How does a small protein get a grip on a surface that offers stretches of β-strand, a few greasy side chains and charges of both signs? Every polar group it covers gives up water and needs a partner in return. That is the problem posed by our target, a CENP-V/GFA domain-containing protein from Alphaproteobacteria.

Here is the target's sequence: MAARWTGGCLCGSCRYEFAGDPPHSGYCHCDMCKKATGGPFAVLVQARMDDLAWTAGTPKSYRSSPIATRGFCGKCGTPLYLQYDGDELIRVTVGSLDRPEKINPAGHYGVESRLKWADCGRGLPEEETQERF

And here is our starting minibinder, 89 residues long: GSSYAPRFASKENAIEFMLRTEENFEEYVREVRRKRANGEIDDGTSEEAYEEWFEAFREARQAFFAKMVERNGVTEEEIERERRRRERQ

Computed backbone of the complex, before any changes:
């Protein structure tokens, strides 16, 4: 049976689900993905558009190029997806998935723009979250 | 070719998504034309090439809207009613 994937924004106003088993995912180092997500790269997870349902809310969006639209939560700003015109696929952000640990990225795109220091910072000091105030 | 569309939890959400898509496109076209006119875009792409892309989107949008209507059970009257409401704001 195909896995059921769910996700949404930080505030919960936008929620989605899709079926996929397992969904293809990959790193994108291009400048547009970095600006759109605010990270040193994006990880995008493919879902079939016809299998996707927005189970709560409606994302806001903007055109990011002549052929592409990017979606985000209008309340909290969470980047949610990248969509190419007419493509059967939609690409959700890994950070918006409920179980991001279950994906396995298969490759890298836009490597000409890859940041050399974005290789995880191995050997640097580590601390746990302190949001219990 | 066929078009693809997501499902939404309600007709209102689907219609909102459709109308935002129109609004975003028209804003994008206005901004590209403005930036080209004032020199902010000088990428070697001809005016004709940009206008061809814009027309291709308008055609793709018709197919997308038809699929959204089918998948989400909306009607043209419902869409137009919401369009008029948004214009009054």
């Amino acid at each position: 049976m195909a896995a059921r994937w769910t996700g949404g924004c930080l505030c919960g106003s936008c929620r989605y689900e899709f079926a996929g088993d397992p969904p293809h995912s990959g790193y994108c180092h291009c400048d547009m993905c970095k600006k759109a997500t605010g990270g040193p790269f994006a990880v995008l997870v493919q879902a079939r558009m016809d299998d996707l349902a927005w189970t709560a809310g409606t994302p806001k969006s903007y055109r990011s190029s002549p052929i592409a639209t990017r979606g985000f939560c209008g309340k909290c700003g969470t980047p949610l997806y990248l969509q190419y015109d007419g493509d059967e696929l939609i690409r959700v952000t890994v950070g918006s998935l409920d179980r991001p640990e279950k994906i396995n990225p298969a490759g890298h795109y836009g490597v000409e723009s890859r940041l050399k220091w974005a290789d995880c910072g191995r050997g640097l000091p580590e601390e746990e979250t302190q949001e219990r105030f | 070719g066929s078009s693809y569309a997501p499902r939404f939890a309600s007709k209102e959400n689907a219609i909102e998504f459709m109308l935002r898509t129109e609004e975003n496109f028209e804003e994008y076209v206005r901004e590209v034309r403005r930036k080209r006119a004032n020199g902010e875009i000088d990428d070697g792409t001809s005016e004709e090439a940009y206008e061809e892309w814009f027309e291709a989107f308008r055609e793709a949008r018709q197919a997308f809207f038809a699929k959204m209507v089918e998948r989400n059970g909306v009607t043209e009257e419902e869409i137009e009613r919401e369009r008029r409401r948004r214009e009054r704001q």

The binder meets the target with an N-terminal loop and two helices. All the structures and binding effects that follow come from computation, and none from measurement. We compare each mutant with the incumbent, the best design so far, and carry its replacements forward only if it ranks higher.

We begin with p.Pro6Phe/p.Asn13Asp. In the binder's loop, Pro6 nestles against target Met49, Leu52 and Trp54, while Asn13, on the first helix, hydrogen-bonds to target Thr58. One would expect this mutant to bind more weakly than the incumbent. It has no reliable modelled placement, so we cannot read off new contacts. Phenylalanine may be too bulky for proline's niche, or aspartate may suit Thr58 poorly.

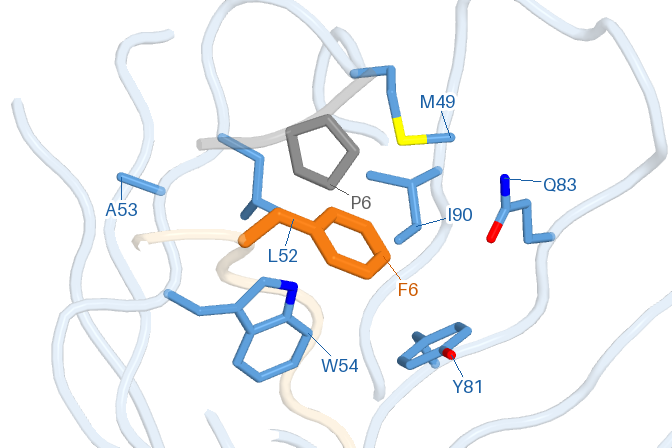
Here p.Pro6Phe is laid onto the earlier pose near target Met49, Leu52 and Trp54, with the old side chain gray, the new one orange and target residues blue. These views use one predicted model apiece and draw its polar contacts as dashes; the text counts only contacts that most of the models share.

Next comes p.Tyr4Arg/p.Asn13Ser. The loop's Tyr4 lies against target Met49, Asp50, Asp87 and Glu88, and Asn13 is again the partner of target Thr58. Against the target, this form is predicted to perform worse than the incumbent. Its bound geometry is uncertain. Arginine looks reasonable beside three acids, and serine may be too short for Thr58, but we cannot separate their effects.

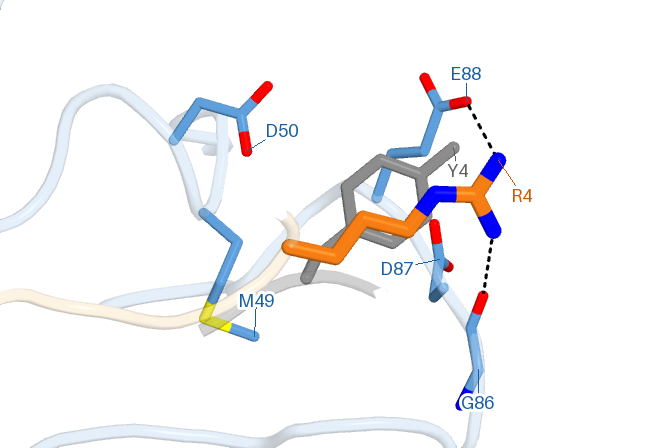
The p.Tyr4Arg replacement is shown with target Met49, Asp50, Asp87 and Glu88.

Now take p.Ala9Thr/p.Trp53Tyr. Binder Ala9 makes a backbone-to-backbone hydrogen bond with target Trp54, and binder Trp53, on the second helix, rests on target Pro66. We log the predicted affinity as worsened. No dependable pose emerges. A β-branched threonine might disturb the backbone pairing, and tyrosine's smaller ring might cover the proline less well.

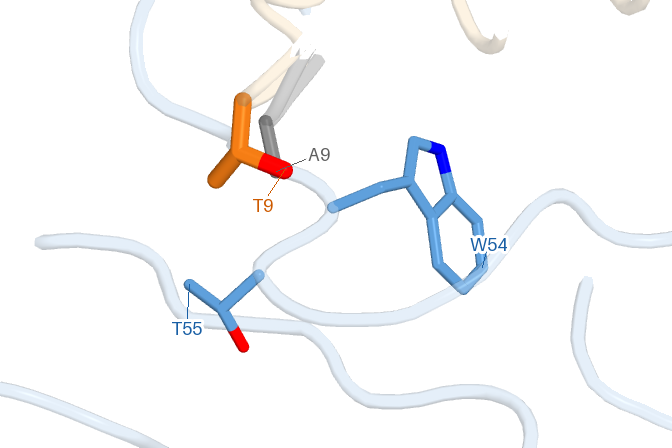
The p.Ala9Thr replacement appears beside target Trp54 and Thr55.

In p.Ala5Leu/p.Arg20Glu, we change Ala5, whose backbone hydrogen-bonds to target Asp50, and Arg20, which leans from the first helix onto target Lys60. Following these replacements, the modelled complex shows impaired binding. An acid near lysine ought to be welcome, so the bulkier leucine may be responsible, but without a trustworthy structure that remains a guess.

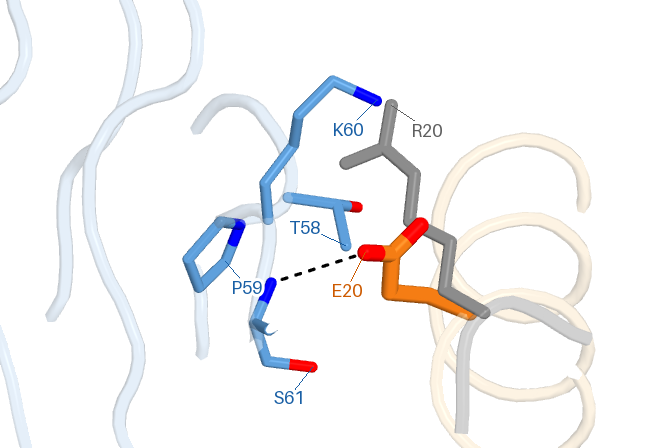
Target Thr58, Pro59, Lys60 and Ser61 are drawn around p.Arg20Glu.

Consider p.Tyr4Lys/p.Phe17Asn. Tyr4 covers target Met49 and the nearby acids, and Phe17, on the first helix, sits against target Thr58 and Pro59. Our calculations indicate that the pair disfavors complex formation. They leave the new contacts unresolved, though trading two aromatic rings for polar side chains plausibly costs packing surface.

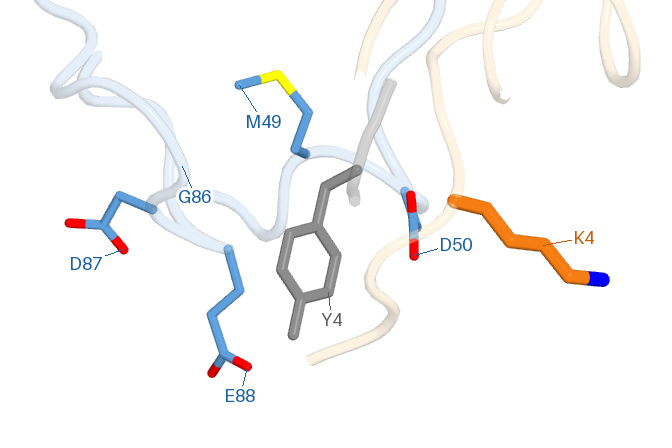
Overlaid on the earlier pose, p.Tyr4Lys is shown near target Met49, Asp50, Asp87 and Glu88.

With p.Phe17Leu/p.Arg71Tyr, we alter that same ring over target Thr58 and Pro59, along with Arg71 on the second helix. This arginine lies against target Asp50, forms a salt bridge with it and hydrogen-bonds to its backbone. Engineered into the incumbent, the pair is predicted to loosen binding. The binder's placement is unclear. Tyrosine cannot supply the salt bridge, though the smaller leucine could also contribute.

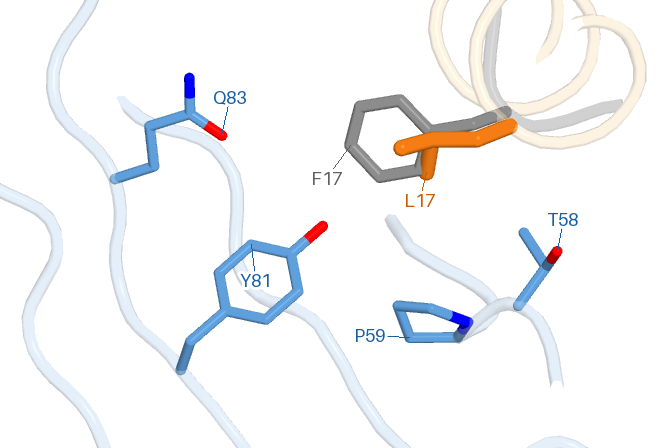
The p.Phe17Leu replacement is superimposed on the earlier pose beside target Thr58, Pro59, Tyr81 and Gln83.

What about p.Tyr28Asn? On the first helix, Tyr28 spans target Arg63, Ser65 and Pro66. One would expect this mutant to bind about as tightly as the incumbent. Asn28 touches only Arg63, and binder Asn24 loses a hydrogen bond to target Ser61. The thinner contacts do not explain the tie, unless they contribute little here. The incumbent keeps its tyrosine.

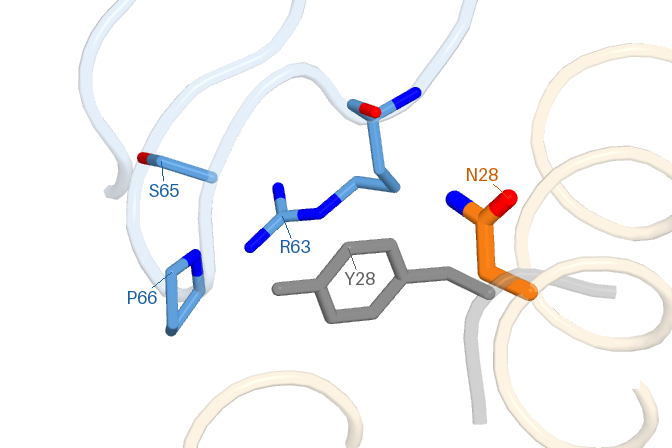
The p.Tyr28Asn replacement is drawn with target Arg63, Ser65 and Pro66.

Back in the loop, we have p.Arg7Ile/p.Phe8Met. Arg7 pairs its backbone with target Leu52 and Trp54, touches Ala53 and hydrogen-bonds to the backbone of Asp50; Phe8 presses against target Trp54. This form performs worse than the incumbent in the predictions. No convincing arrangement is found. Isoleucine lacks arginine's side-chain donors and methionine lacks a flat aromatic face, and either change might unsettle the loop.

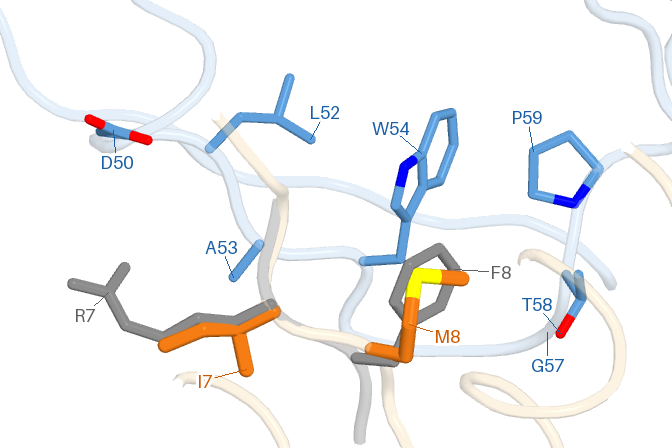
Both replacements in p.Arg7Ile/p.Phe8Met appear with target Asp50, Leu52, Ala53 and Trp54.

The mutant p.Glu16Tyr/p.Lys67Tyr changes one residue on each helix. Glu16 rests against target Thr58, while Lys67 only grazes target Asp50. Predicted affinity goes into the log as worsened. Those modest contacts hardly account for it, and there is no firm pose to consult. Perhaps the two charges help at longer range.

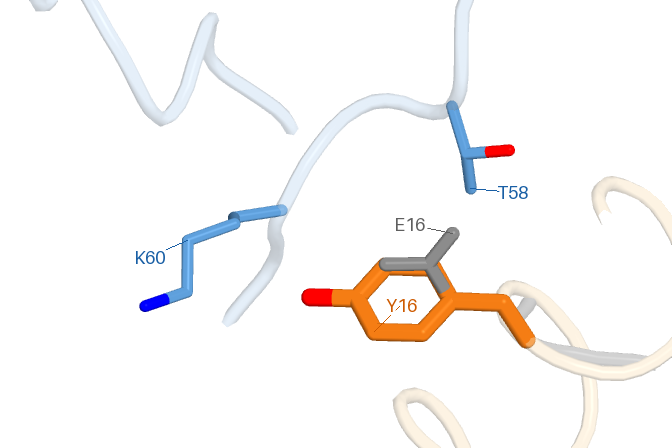
Laid onto the earlier pose, p.Glu16Tyr is shown beside target Thr58 and Lys60.

Now p.Arg71Pro changes just the arginine that forms the salt bridge to target Asp50. Following this replacement, the complex shows impaired binding in the model. Its geometry is unsettled, but chemistry suggests two costs: proline has no charge to offer the aspartate, and it lacks the backbone NH that a helix normally uses.

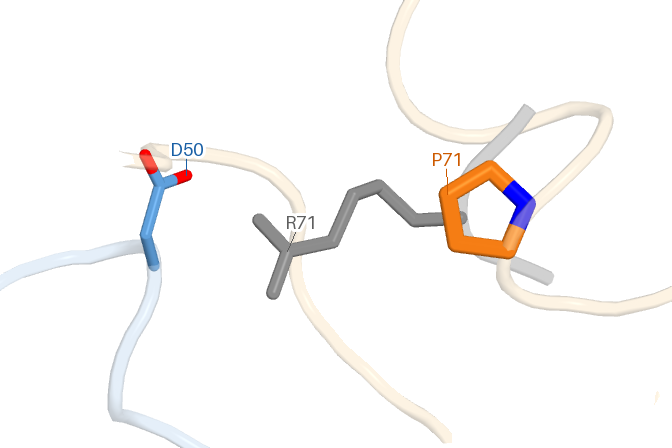
The p.Arg71Pro replacement is placed on the earlier pose next to target Asp50.

We turn to p.Phe8Val, at the loop residue that leans on target Trp54. Our calculations indicate that it disfavors complex formation. They give no secure pose, but this time the effect belongs to position 8 alone. A short, branched valine probably cannot cover the indole as a phenyl ring does.

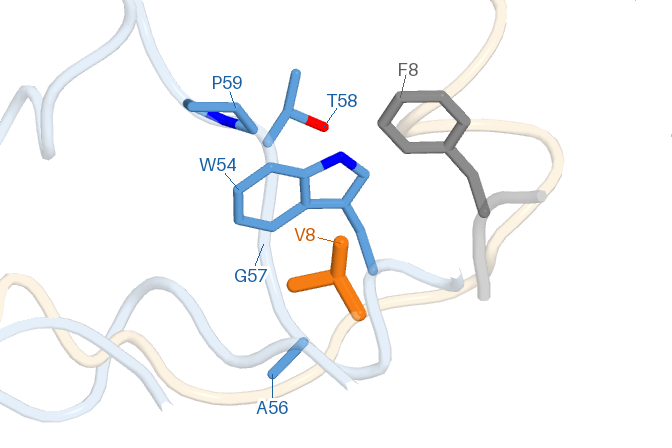
On the earlier pose, p.Phe8Val is drawn with target Trp54 and Ala56 through Pro59.

In p.Tyr28Leu/p.Arg71Asn, we replace both the ring across target Arg63, Ser65 and Pro66 and the partner of target Asp50. Built into the incumbent, these replacements are expected to loosen binding. New contacts cannot be assigned. Since position 28 tolerates asparagine, suspicion falls on the lost charge at 71, although leucine is untested on its own.

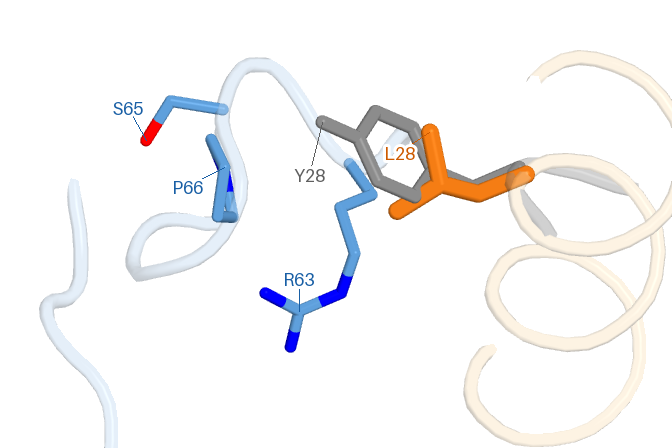
Target Arg63, Ser65 and Pro66 are shown around p.Tyr28Leu.

Then there is p.Arg71Lys, again at the arginine that engages both the side chain and the backbone of target Asp50. One would expect this mutant to bind more tightly than the incumbent. Lys71 keeps the salt bridge and the hydrogen bond to the backbone, while shedding the packing contact. Positive charge thus seems to be what matters, though the contacts do not explain lysine's advantage. This mutant becomes the incumbent.

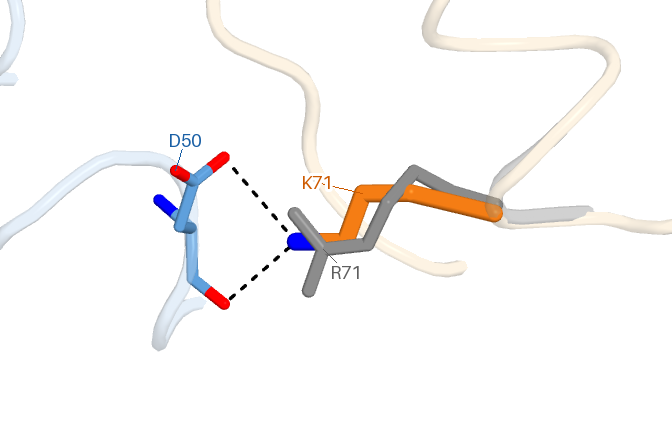
The p.Arg71Lys replacement is shown beside target Asp50.

On that background comes p.Tyr4Phe, which removes the hydroxyl from the ring lying against target Met49, Asp50, Asp87 and Glu88. Against the target, this form is predicted to perform far worse than the incumbent. No credible pose remains. A polar tip may suit these acidic surroundings, but Tyr4 has no modelled hydrogen bond, so the size of the loss is unexplained.

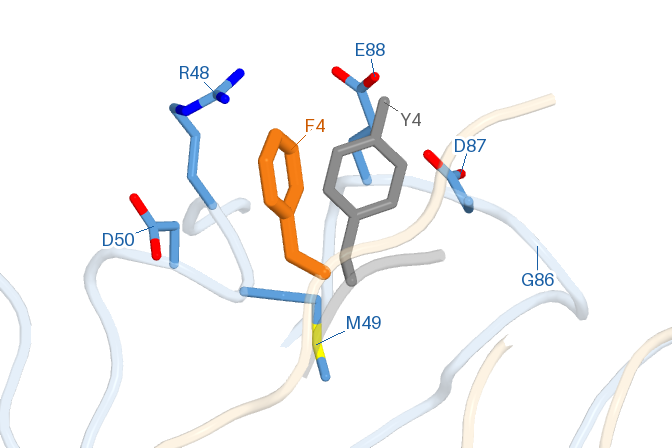
The p.Tyr4Phe replacement appears among target Met49, Asp50, Asp87 and Glu88.

Next, p.Pro6Leu/p.Phe8Gln changes two loop residues that share target Trp54, with Pro6 also touching target Met49 and Leu52. Following these replacements, computed binding is severely impaired. The model cannot place the binder with any assurance. Losing proline's rigidity and phenylalanine's ring together may undo the hydrophobic packing, in keeping with the other mutants at these positions.

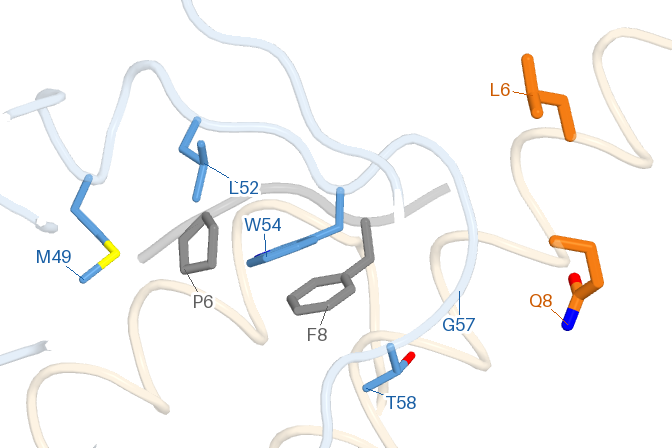
Here p.Pro6Leu/p.Phe8Gln is overlaid on the earlier pose with target Met49, Leu52 and Trp54.

Now consider p.Arg20Asp/p.Phe57Tyr. In the incumbent, Arg20 merely brushes target Lys60 and Ser61, and Phe57, on the second helix, lies against target Arg63 and Asp85. Our calculations indicate that the pair strongly favors complex formation. Asp20 forms a salt bridge with target Lys60, binder Glu16 gains one with the same lysine, and Tyr57 keeps the old ring's partners.

Swapping a like charge for an opposite one is the likeliest explanation, although neither replacement is tested alone. Recall that glutamate at 20 fares worse in the company of Leu5; that companion, or glutamate's extra length, could make the difference. Asp20 and Tyr57 both join Lys71 in the incumbent.

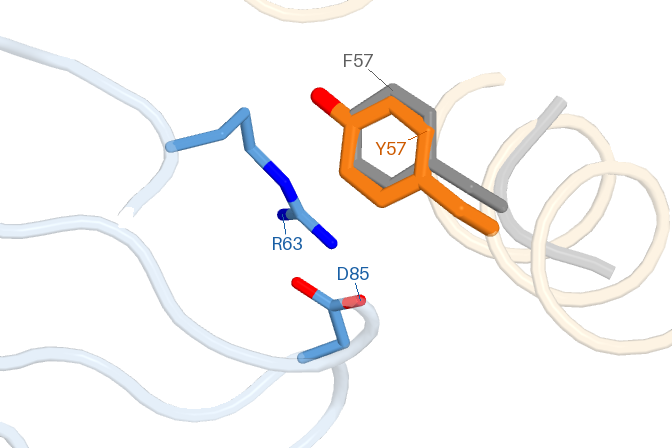
The p.Phe57Tyr replacement is drawn with target Arg63 and Asp85.

That brings us to p.Phe17Tyr/p.Tyr57Thr. Phe17 now contacts target Thr58, Pro59 and Tyr81, while Tyr57 sits against target Arg63 and Asp85. Engineered into the incumbent, the pair is predicted to tighten binding. Tyr17 retains the packing and adds hydrogen bonds to target Tyr81 and Gln83. Thr57 touches target Ile67 and Asp85, and binder Ala60 also reaches Asp85. Elsewhere, binder Asn13 bonds to target Thr58 through its side chain in place of its backbone, and binder Arg7 loses contact with target Ala53.

The new hydroxyl at 17 plausibly helps by finding polar partners without sacrificing the ring, but threonine may share the credit. Both replacements are carried forward.

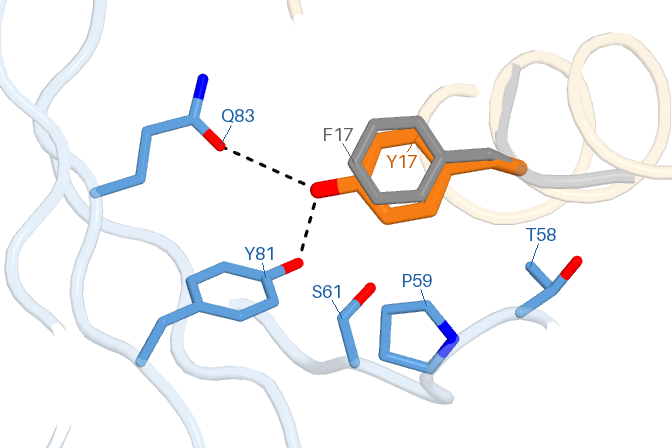
The p.Phe17Tyr replacement is shown with target Thr58, Pro59, Tyr81 and Gln83.

We revisit p.Tyr4Arg, this time alone, with Tyr4 still against target Met49, Asp50, Asp87 and Glu88. One would expect this mutant to bind about as tightly as the incumbent. Arg4 touches only Glu88, and binder Ala5 loses its backbone hydrogen bond to target Asp50. Attraction to the acidic patch may offset those losses, or the revised interface may be more forgiving. The incumbent keeps Tyr4.

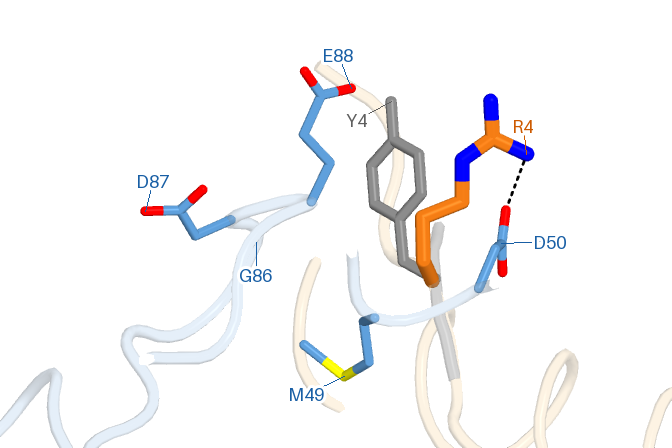
Target Met49, Asp50, Asp87 and Glu88 are drawn around p.Tyr4Arg.

The best design overall therefore carries p.Phe17Tyr/p.Arg20Asp/p.Phe57Thr/p.Arg71Lys. It is predicted to bind far better than the starting design, and its interface is modelled with confidence.

Here is its sequence: GSSYAPRFASKENAIEYMLDTEENFEEYVREVRRKRANGEIDDGTSEEAYEEWFEATREARQAFFAKMVEKNGVTEEEIERERRRRERQ

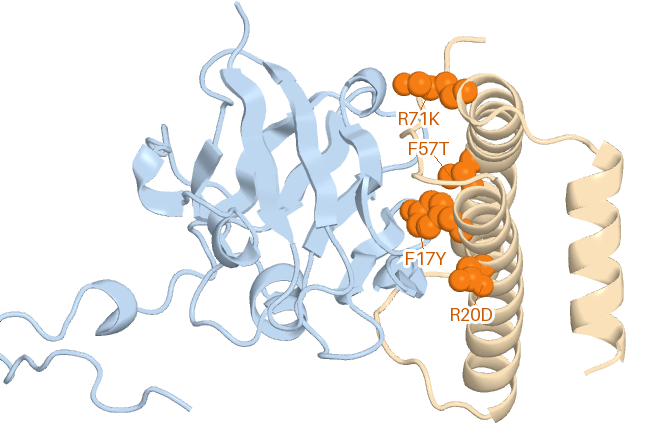
The whole final complex has the target in pale blue and the binder in pale orange, with side chains that differ from the start as orange spheres.

So what does this target want from a binder? The predictions favor a loop whose backbone, at positions 7 and 9, pairs with the target strand bearing Leu52 and Trp54, with Pro6 and an aromatic Phe8 packed around that tryptophan. At binder position 4 they favor tyrosine, while accepting arginine in the best design.

Along the helices, they favor complementary charges: Glu16 and Asp20 facing target Lys60, and a positive residue at 71, preferably lysine, facing target Asp50. They also favor Tyr17, which both packs and hydrogen-bonds, together with a small threonine at 57, although the evidence at 17, 20 and 57 comes from paired replacements. Binder Asn24, Phe25, Tyr28 and Trp53 cover the target from Ser61 to Pro66, and position 28 there can do without its ring.

What the predictions advise against is disturbing the Pro6 and Phe8 packing, putting a bare phenyl ring at 4, removing the positive charge at 71 and, probably, facing target Lys60 with another positive charge.